Target, a LytTR family DNA-binding domain-containing protein from Spirosomataceae (possibly one domain of it): MKITNNDPEESSLCRSISVHCVNSTISLSPPDITCMEGEGNYTYIYTYSGKKYLVPKTIKNLHTHLNNDDDFIRVHKSYLINTNHIVDYTDVDRTIKMAGGKEVYISRRKSKEINRKLSNVL

Starting nanobody: QVQLQESGGGLVQAGGSLRLSCAASGSTSNINRMDWDRQAPGKQRELVATIIGSGSTPYADSVKGRFTISRDNAKNTVYLQMNSLKPEDTAVYYCNAHVRRGRGSLGEYWGQGTQVTVSS

Folding the sequences together gives this model.
């Protein structure tokens, strides 16, 4: 099914993930998430506004809760990025700058594959 | 080679509304995303609202529910509808385009900015 006036994202704004922080549960909408960074048994979730949340879940678990959204690409064992929020990137760089200020690194071993994926979606 | 021209700024009372426009010209077919940023005197520039090629529109927490970003692709223009304005919304508002520059590369273009002043 196709929607020609491009208004479907507003109808999906109620879709969010609930994450348990140390003292609270936070509701995050996928468009607001810029990237995730693994930290031991925890993950930092970075948002569009520049805030970060530390949650006791793995990146794989969080990506599953996002229904494995293809906008999110694992670029490193420690980084999952939302490709909609890349603000600076070239295919020769191993560093991607995200909206909100976070810089992440592309895996050296998989950089060709990851650069090809990013080239296809950017 | 993208040029951006903002318009629609001005002075408005608290509780009022303004609509900003950002008209894009040049090689606009490669625009990947359009942002509105703002910078108040003595503060860092901050993202306010974004419209992404997929149609997704994230907002800063401080403006959610009050500001709406939209676009008219036929006019290559992005709008920021600002309702329920508060004095803390006073800033220079900048339009920013992120443009694909070939394989795997993004570039960035900025407008000159438009002043929004919200009086109490």
């Amino acid at each position: 099914m196709k929607i020609t006036n491009n208004d479907p994202e507003e109808s999906s704004l109620c879709r969010s993930i609930s994450v348990h922080c140390v003292n609270s549960t936070i509701s995050l909408s996928p468009p607001d998430i810029t990237c995730m960074e693994g930290e031991g048994n925890y993950t930092y979730i970075y948002t569009y506004s520049g805030k970060k949340y530390l949650v006791p879940k793995t990146i794989k678990n969080l990506h599953t809760h996002l229904n494995n959204d293809d906008d999110f690409i694992r670029v490193h064992k420690s980084y999952l990025i939302n490709t909609n929020h890349i603000v600076d990137y070239t295919d020769v760089d191993r560093t991607i700058k995200m909206a909100g200020g976070k810089e992440v690194y592309i895996s050296r071993r998989k950089s060709k594959e990851i650069n090809r994926k990013l080239s296809n979606v950017l | 080679q993208v040029q951006l021209q903002e318009s629609g700024g001005g002075l408005v009372q608290a509780g009022g509304s303004l609509r900003l426009s950002c008209a894009a010209s040049g090689s606009t077919s490669n625009i990947n995303r359009m942002d509105w940023d703002r910078q108040a005197p003595g503060k860092q520039r901050e993202l306010v609202a974004t419209i992404i090629g997929s149609g997704s529109t994230p907002y800063a927490d401080s403006v959610k529910g009050r500001f709406t970003i939209s676009r008219d692709n036929a006019k290559n223009t992005v709008y920021l509808q600002m309702n329920s304005l508060k004095p803390e919304d006073t800033a220079v508002y900048y339009c920013n385009a992120h443009v694909r520059r070939g394989r795997g590369s993004l570039g960035e273009y900025w407008g000159q900015g438009t002043q929004v002043t919200v009086s109490s």

Residues are numbered sequentially along each chain, not by an antibody scheme. The structures and the effect of every sequence change were inferred from computed models, not measured.

The nanobody began across two neighboring patches of the target. Its framework and CDR2 surrounded target loop residue Y48 with L47, A49, T50 and P58, while D61 and K64 reached target S49 and D32. Binder R33, I52, H98 and L106 followed the target's N84–V87 stretch, and R100 and R103 of CDR3 lay against target L122 and S119. This design served as the first lead.

## Step 1: P58M and R100M

P58M with R100M was predicted to be very harmful. Binder P58 had rested against target Y48 and H85, and R100 against target L122, but the variant had no reliable placement. Methionine gave up a rigid ring at one position and a charge at the other, and either loss could have mattered.

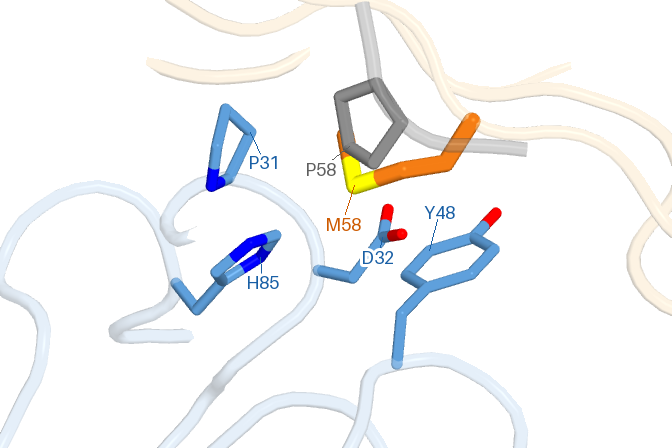
P58M near target P31, D32, Y48 and H85, with the old side chain in gray, the new in orange and target residues in blue. These views use one predicted model apiece and draw its polar contacts as dashes; the description keeps to bonds found in a majority of the models.

## Step 2: R33N, T50I and R100L

The combination of R33N, T50I and R100L was computed to be strongly unfavorable. In the lead, binder R33 hydrogen-bonded to target H85 and the N84 backbone, and T50 to target Y48. Asparagine has less reach than arginine, isoleucine lacks a hydroxyl, and leucine removed the charge beside target L122. With no dependable complex, their effects could not be separated.

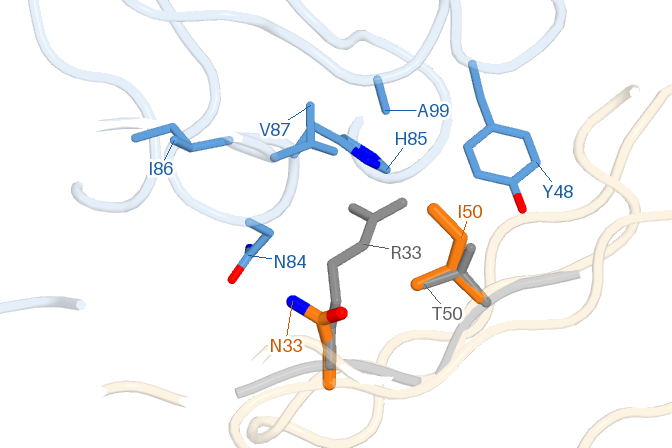
R33N and T50I laid onto the lead's pose, near target Y48, N84, H85 and V87.

## Step 3: P58V

P58V alone was predicted to be very harmful, leaving the nanobody without a settled position. Valine is nonpolar and close to proline in size, so those properties were evidently not enough beside target Y48 and H85. Proline's ring shape or its restraint on the CDR2 backbone probably mattered.

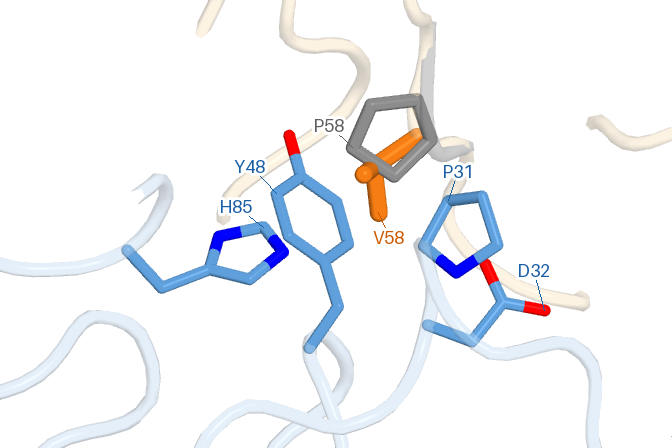
P58V laid onto the lead's pose, near target P31, D32, Y48 and H85.

## Step 4: R33Y and S54L

Pairing R33Y with S54L was computed to be highly unfavorable, and no reliable arrangement emerged. A rigid tyrosine may have been unable to reproduce binder R33's hydrogen bonds to target N84 and H85. Leucine also added nonpolar bulk where S54 had only grazed the polar target N84.

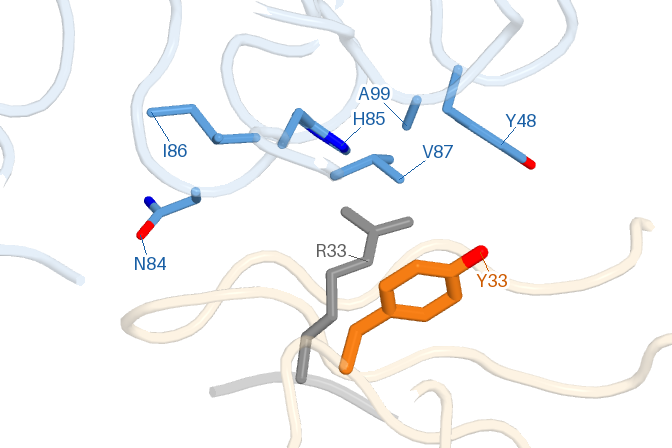
R33Y near target Y48, N84, H85 and V87.

## Step 5: N32Y, G102S and L106H

N32Y, G102S and L106H together were predicted to be very harmful. Of the original binder residues, only L106 had a steady contact, against target I86. Histidine may have suited that nonpolar neighbor poorly, and losing glycine may have constrained CDR3, but the docking was too uncertain to tell.

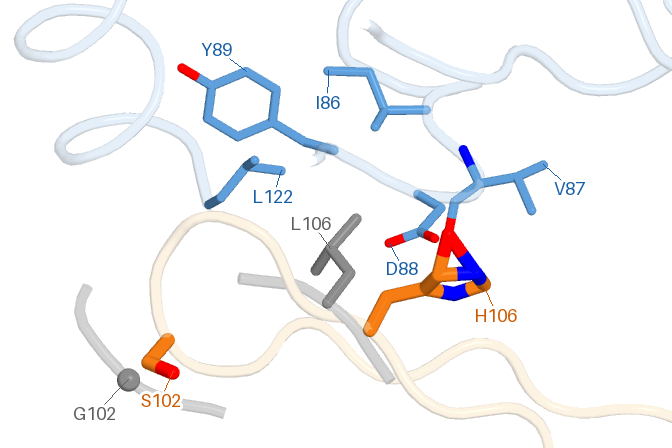
L106H and G102S near target I86, D88, Y89 and L122.

## Step 6: I52F, S54N and E108R

The set I52F, S54N and E108R was computed to be strongly unfavorable. Binder I52 had leaned on target N84, which S54 just brushed, and E108 had no regular partner. A larger ring in CDR2 or the charge reversal in CDR3 could have interfered, though no trustworthy complex was available to show it.

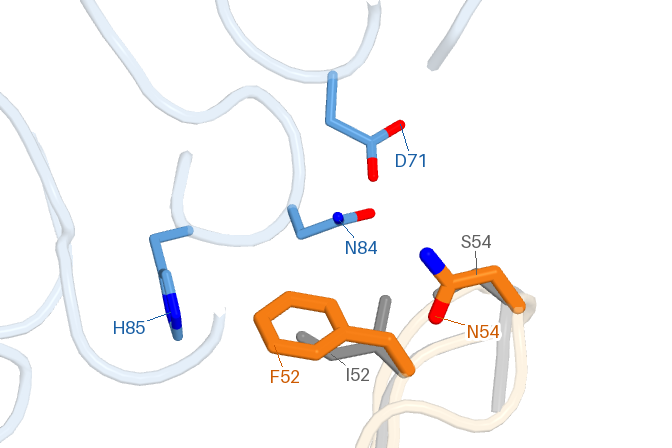
I52F and S54N laid onto the lead's pose, near target D71, N84 and H85.

## Step 7: S56D, P58D and Y59F

Changing CDR2 with S56D, P58D and Y59F was predicted to be very harmful and left the placement unresolved. Binder S56 had skimmed target P31, and Y59 had skimmed target Y48 and S49. Besides removing the proline next to Y48, the mutations brought negative charge near target D32, a possible source of repulsion.

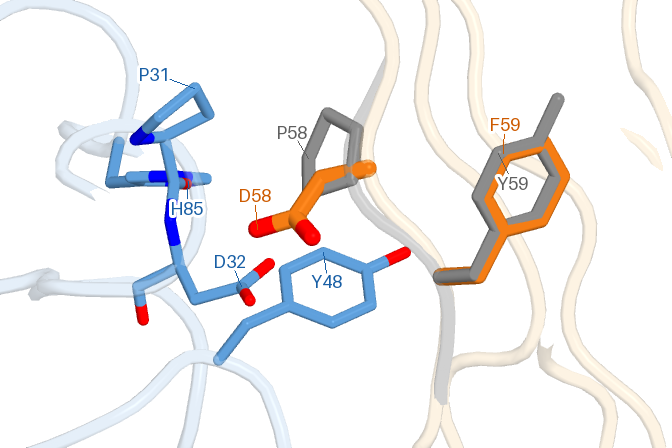
P58D and Y59F laid onto the lead's pose, near target P31, D32, Y48 and H85.

## Step 8: S54M and R103K

S54M with R103K was computed to be unfavorable, though less severely than the earlier variants. It too lacked a reliable placement. Lysine kept the charge but lost the flat guanidinium group of binder R103, which had lain against target S119, while methionine put a longer, nonpolar chain near target N84.

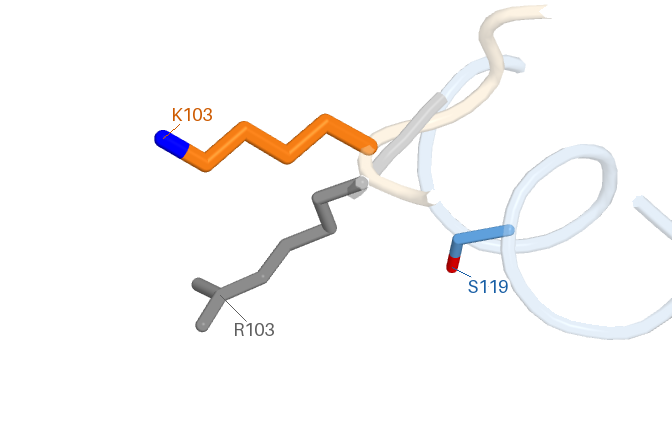
R103K beside target S119.

## Step 9: H98F

On its own, H98F was predicted to be very harmful. Binder H98 had sat against target V87, seemingly a good neighbor for phenylalanine, yet the variant found no well-defined position. This suggested that the spot needed a smaller or more polar side chain.

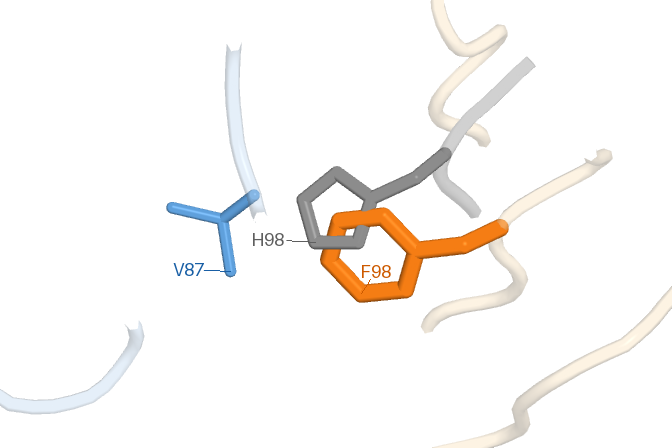
H98F beside target V87.

## Step 10: N32R, H98N and G104L

N32R, H98N and G104L together were predicted to be helpful, and the variant became the current lead. Binder N32 had made no steady contact, whereas R32 reached the backbone of target T83 and I86 with hydrogen bonds. N98 kept the contact with target V87 and added a hydrogen bond to its backbone.

Where binder G104 had only brushed the surface, L104 settled against target Y89, D91, N115 and S119 and formed a backbone-to-backbone hydrogen bond with D91. Binder E108 also gained contact with target V87 and a salt bridge to target K97, while P58 left target H85. Each mutation added a plausible interaction, so none could take sole credit.

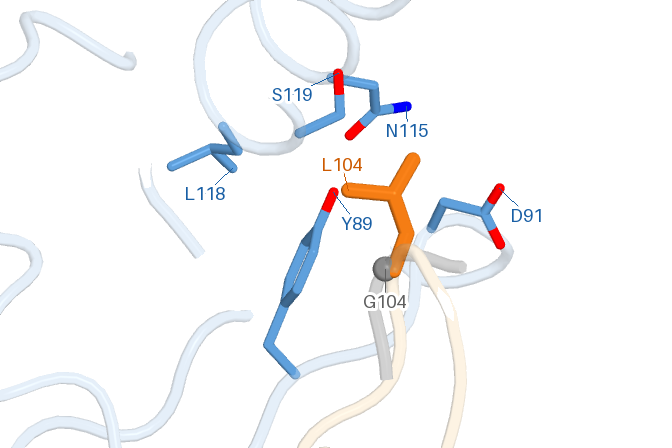
G104L among target Y89, D91, N115, L118 and S119.

## Step 11: G53R

G53R was computed to be favorable and was carried forward. Binder G53 had no lasting contact, but the long, positive arginine formed a salt bridge with target D71 and a hydrogen bond to the target V121 backbone.

The other patch shifted too. Binder L47, I52 and D61 gained contacts with target G100, P31 and K51, respectively. Hydrogen bonds from binder T50 to target Y48 and from D61 to target S49 were lost, as was binder K64's salt bridge with target D32. The gain may therefore have reflected repositioning as well as arginine's own bonds.

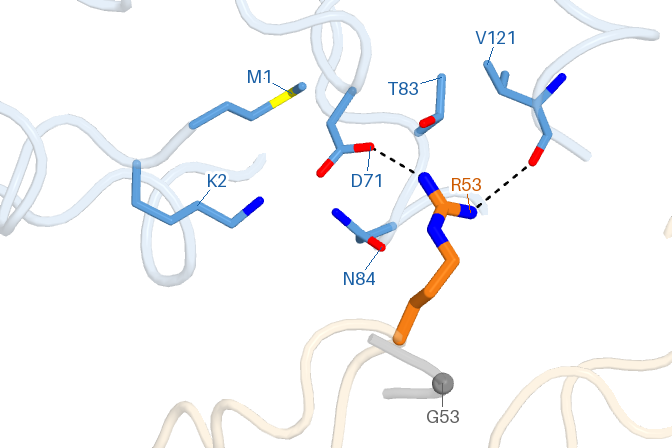
G53R near target D71, T83, N84 and V121.

## Step 12: R53L, N98Y and S105G

Combining R53L, N98Y and S105G was predicted to be very harmful. Binder L53 lost arginine's bonds to target D71 and V121, and the other patch largely reverted to its earlier contacts. Y98 still touched target V87 but no longer hydrogen-bonded to its backbone, consistent with the poor showing of phenylalanine there. Position 105 remained marginal, near target Y89. The lost polar bonds were a likely cause.

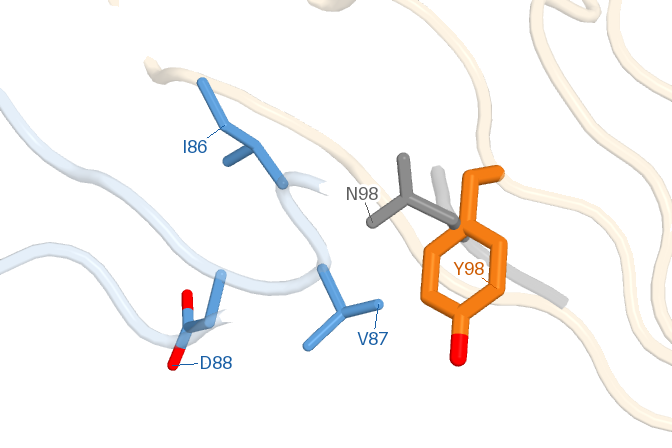
N98Y near target I86, V87 and D88.

## Step 13: P58M, L106H and E108H

P58M, L106H and E108H were computed to be strongly unfavorable as a group, with no dependable docking. In the current lead, binder P58 lay against target P31 and Y48. L106 nestled among target I86, D88 and L122, its backbone bonded to that of Y89, and E108 paired with target K97. Proline's rigidity, leucine's nonpolar fit and glutamate's charge all went at once.

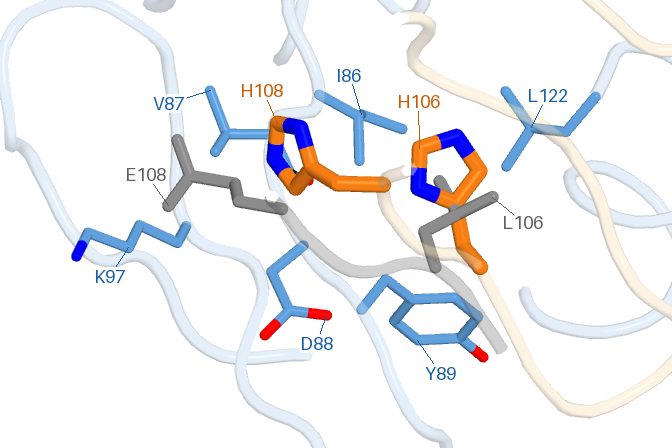
L106H and E108H near target I86, V87, Y89, K97 and L122.

## Step 14: P58I and L106Y

P58I with L106Y was predicted to be very harmful. Binder I58 kept target P31 and Y48 and also touched D32. Y106, however, contacted only target Y89, losing leucine's other neighbors and its backbone hydrogen bond, perhaps because the ring did not fit. Binder R100 gained a hydrogen bond to the target S119 backbone, but L47, I52 and D61 lost the contacts gained in step 11.

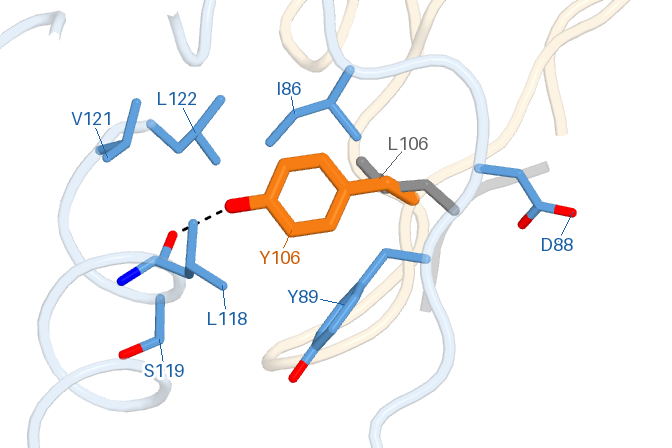
L106Y near target I86, D88, Y89 and L122.

## Step 15: P58G

The single mutation P58G was computed to be highly unfavorable. Proline had fitted against target P31 and Y48, while glycine merely grazed D32 and Y48. Binder L47 and I52 lost target G100 and P31, and the salt bridge from binder R53 to target D71 broke. As with valine, the result suggested that proline helped position the surrounding interface.

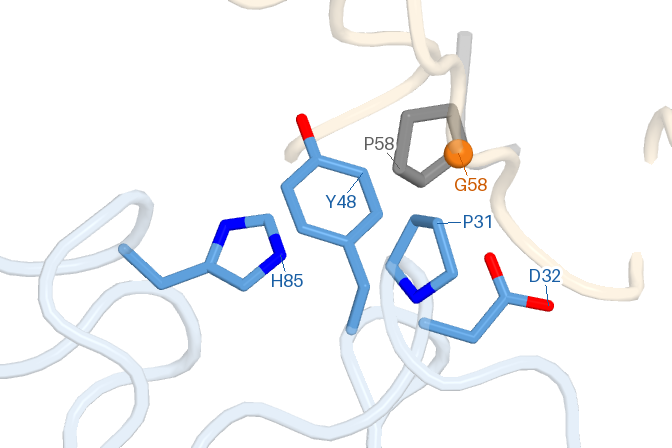
P58G near target P31, D32, Y48 and H85.

## Step 16: R32L, L104Y and L106Q

R32L, L104Y and L106Q together were predicted to be very harmful and gave no credible complex. Leucine's side chain could not supply binder R32's hydrogen bonds to target T83 and I86. Tyrosine may have crowded L104's niche between target Y89 and the N115–S119 helix, and glutamine put a polar group where L106 had met target I86 and L122.

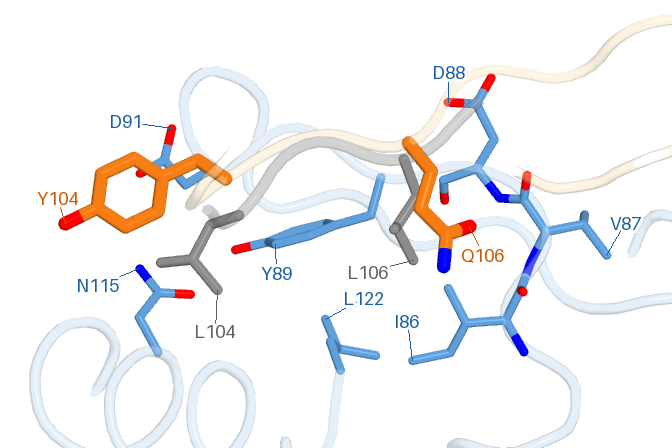
L104Y and L106Q laid onto the lead's pose, near target I86, Y89, D91, N115 and L122.

## Step 17: M34I and S54N

M34I with S54N was computed to be favorable, and both were kept. Binder position 34 had no steady target contact before or after, and N54 gained only a faint touch on target D71 and N84. Elsewhere, binder R33 came against target V87, and T50 and D61 recovered their hydrogen bonds to target Y48 and S49. Binder L47 and I52 lost target G100 and P31, and R53 lost its salt bridge.

The mutated residues' contacts did not explain the gain, which may have come from a change in loop shape. S54N had also been part of the unfavorable step 6, so that result could not be taken as a verdict on asparagine alone.

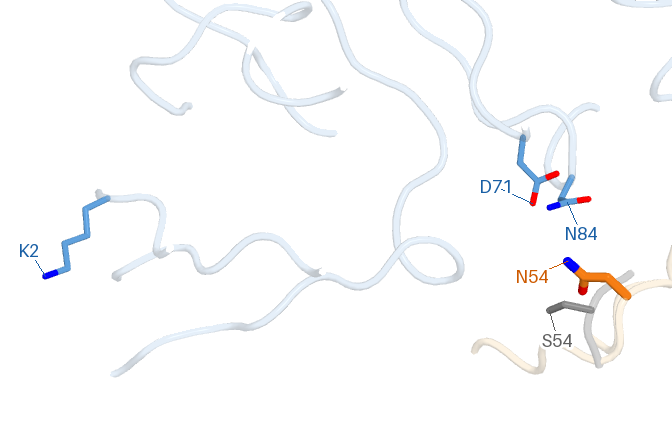
S54N near target K2, D71 and N84.

## The resulting design

The best design came from step 17 and carried N32R, M34I, G53R, S54N, H98N and G104L. Its interface was modelled with confidence and was predicted to be far better than the starting one.

Final nanobody: QVQLQESGGGLVQAGGSLRLSCAASGSTSNIRRIDWDRQAPGKQRELVATIIRNGSTPYADSVKGRFTISRDNAKNTVYLQMNSLKPEDTAVYYCNANVRRGRLSLGEYWGQGTQVTVSS

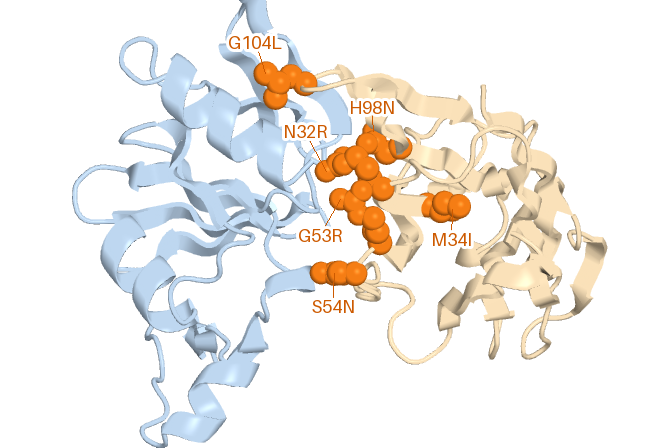
The whole final complex, with the target in pale blue, the binder in pale orange and side chains that differ from the start as orange spheres.

## What the target wants

Around target Y48, the predictions favored a snug cradle of binder L47, A49, T50 and P58, with D61 and K64 forming salt bridges to target K51 and D32. Proline at 58 was the clearest preference, as both of its single replacements were very harmful.

Along target T83–V87, they favored hydrogen bonds to exposed backbone, from long arginines at binder 32 and 33 and a compact asparagine at 98. At target D88, Y89 and the N115–L122 end of the chain, they favored leucines at binder 104 and 106, flanked by R100 and R103. These preferences rested on combined mutations and were less certain individually. Arginine at binder 53 helped on its own, although its salt bridge with target D71 did not persist.

The predictions argued against replacing binder P58 or putting phenylalanine or tyrosine at 98. More tentatively, they disfavored polar or aromatic substitutes for L106 and nonpolar substitutes for the interface arginines.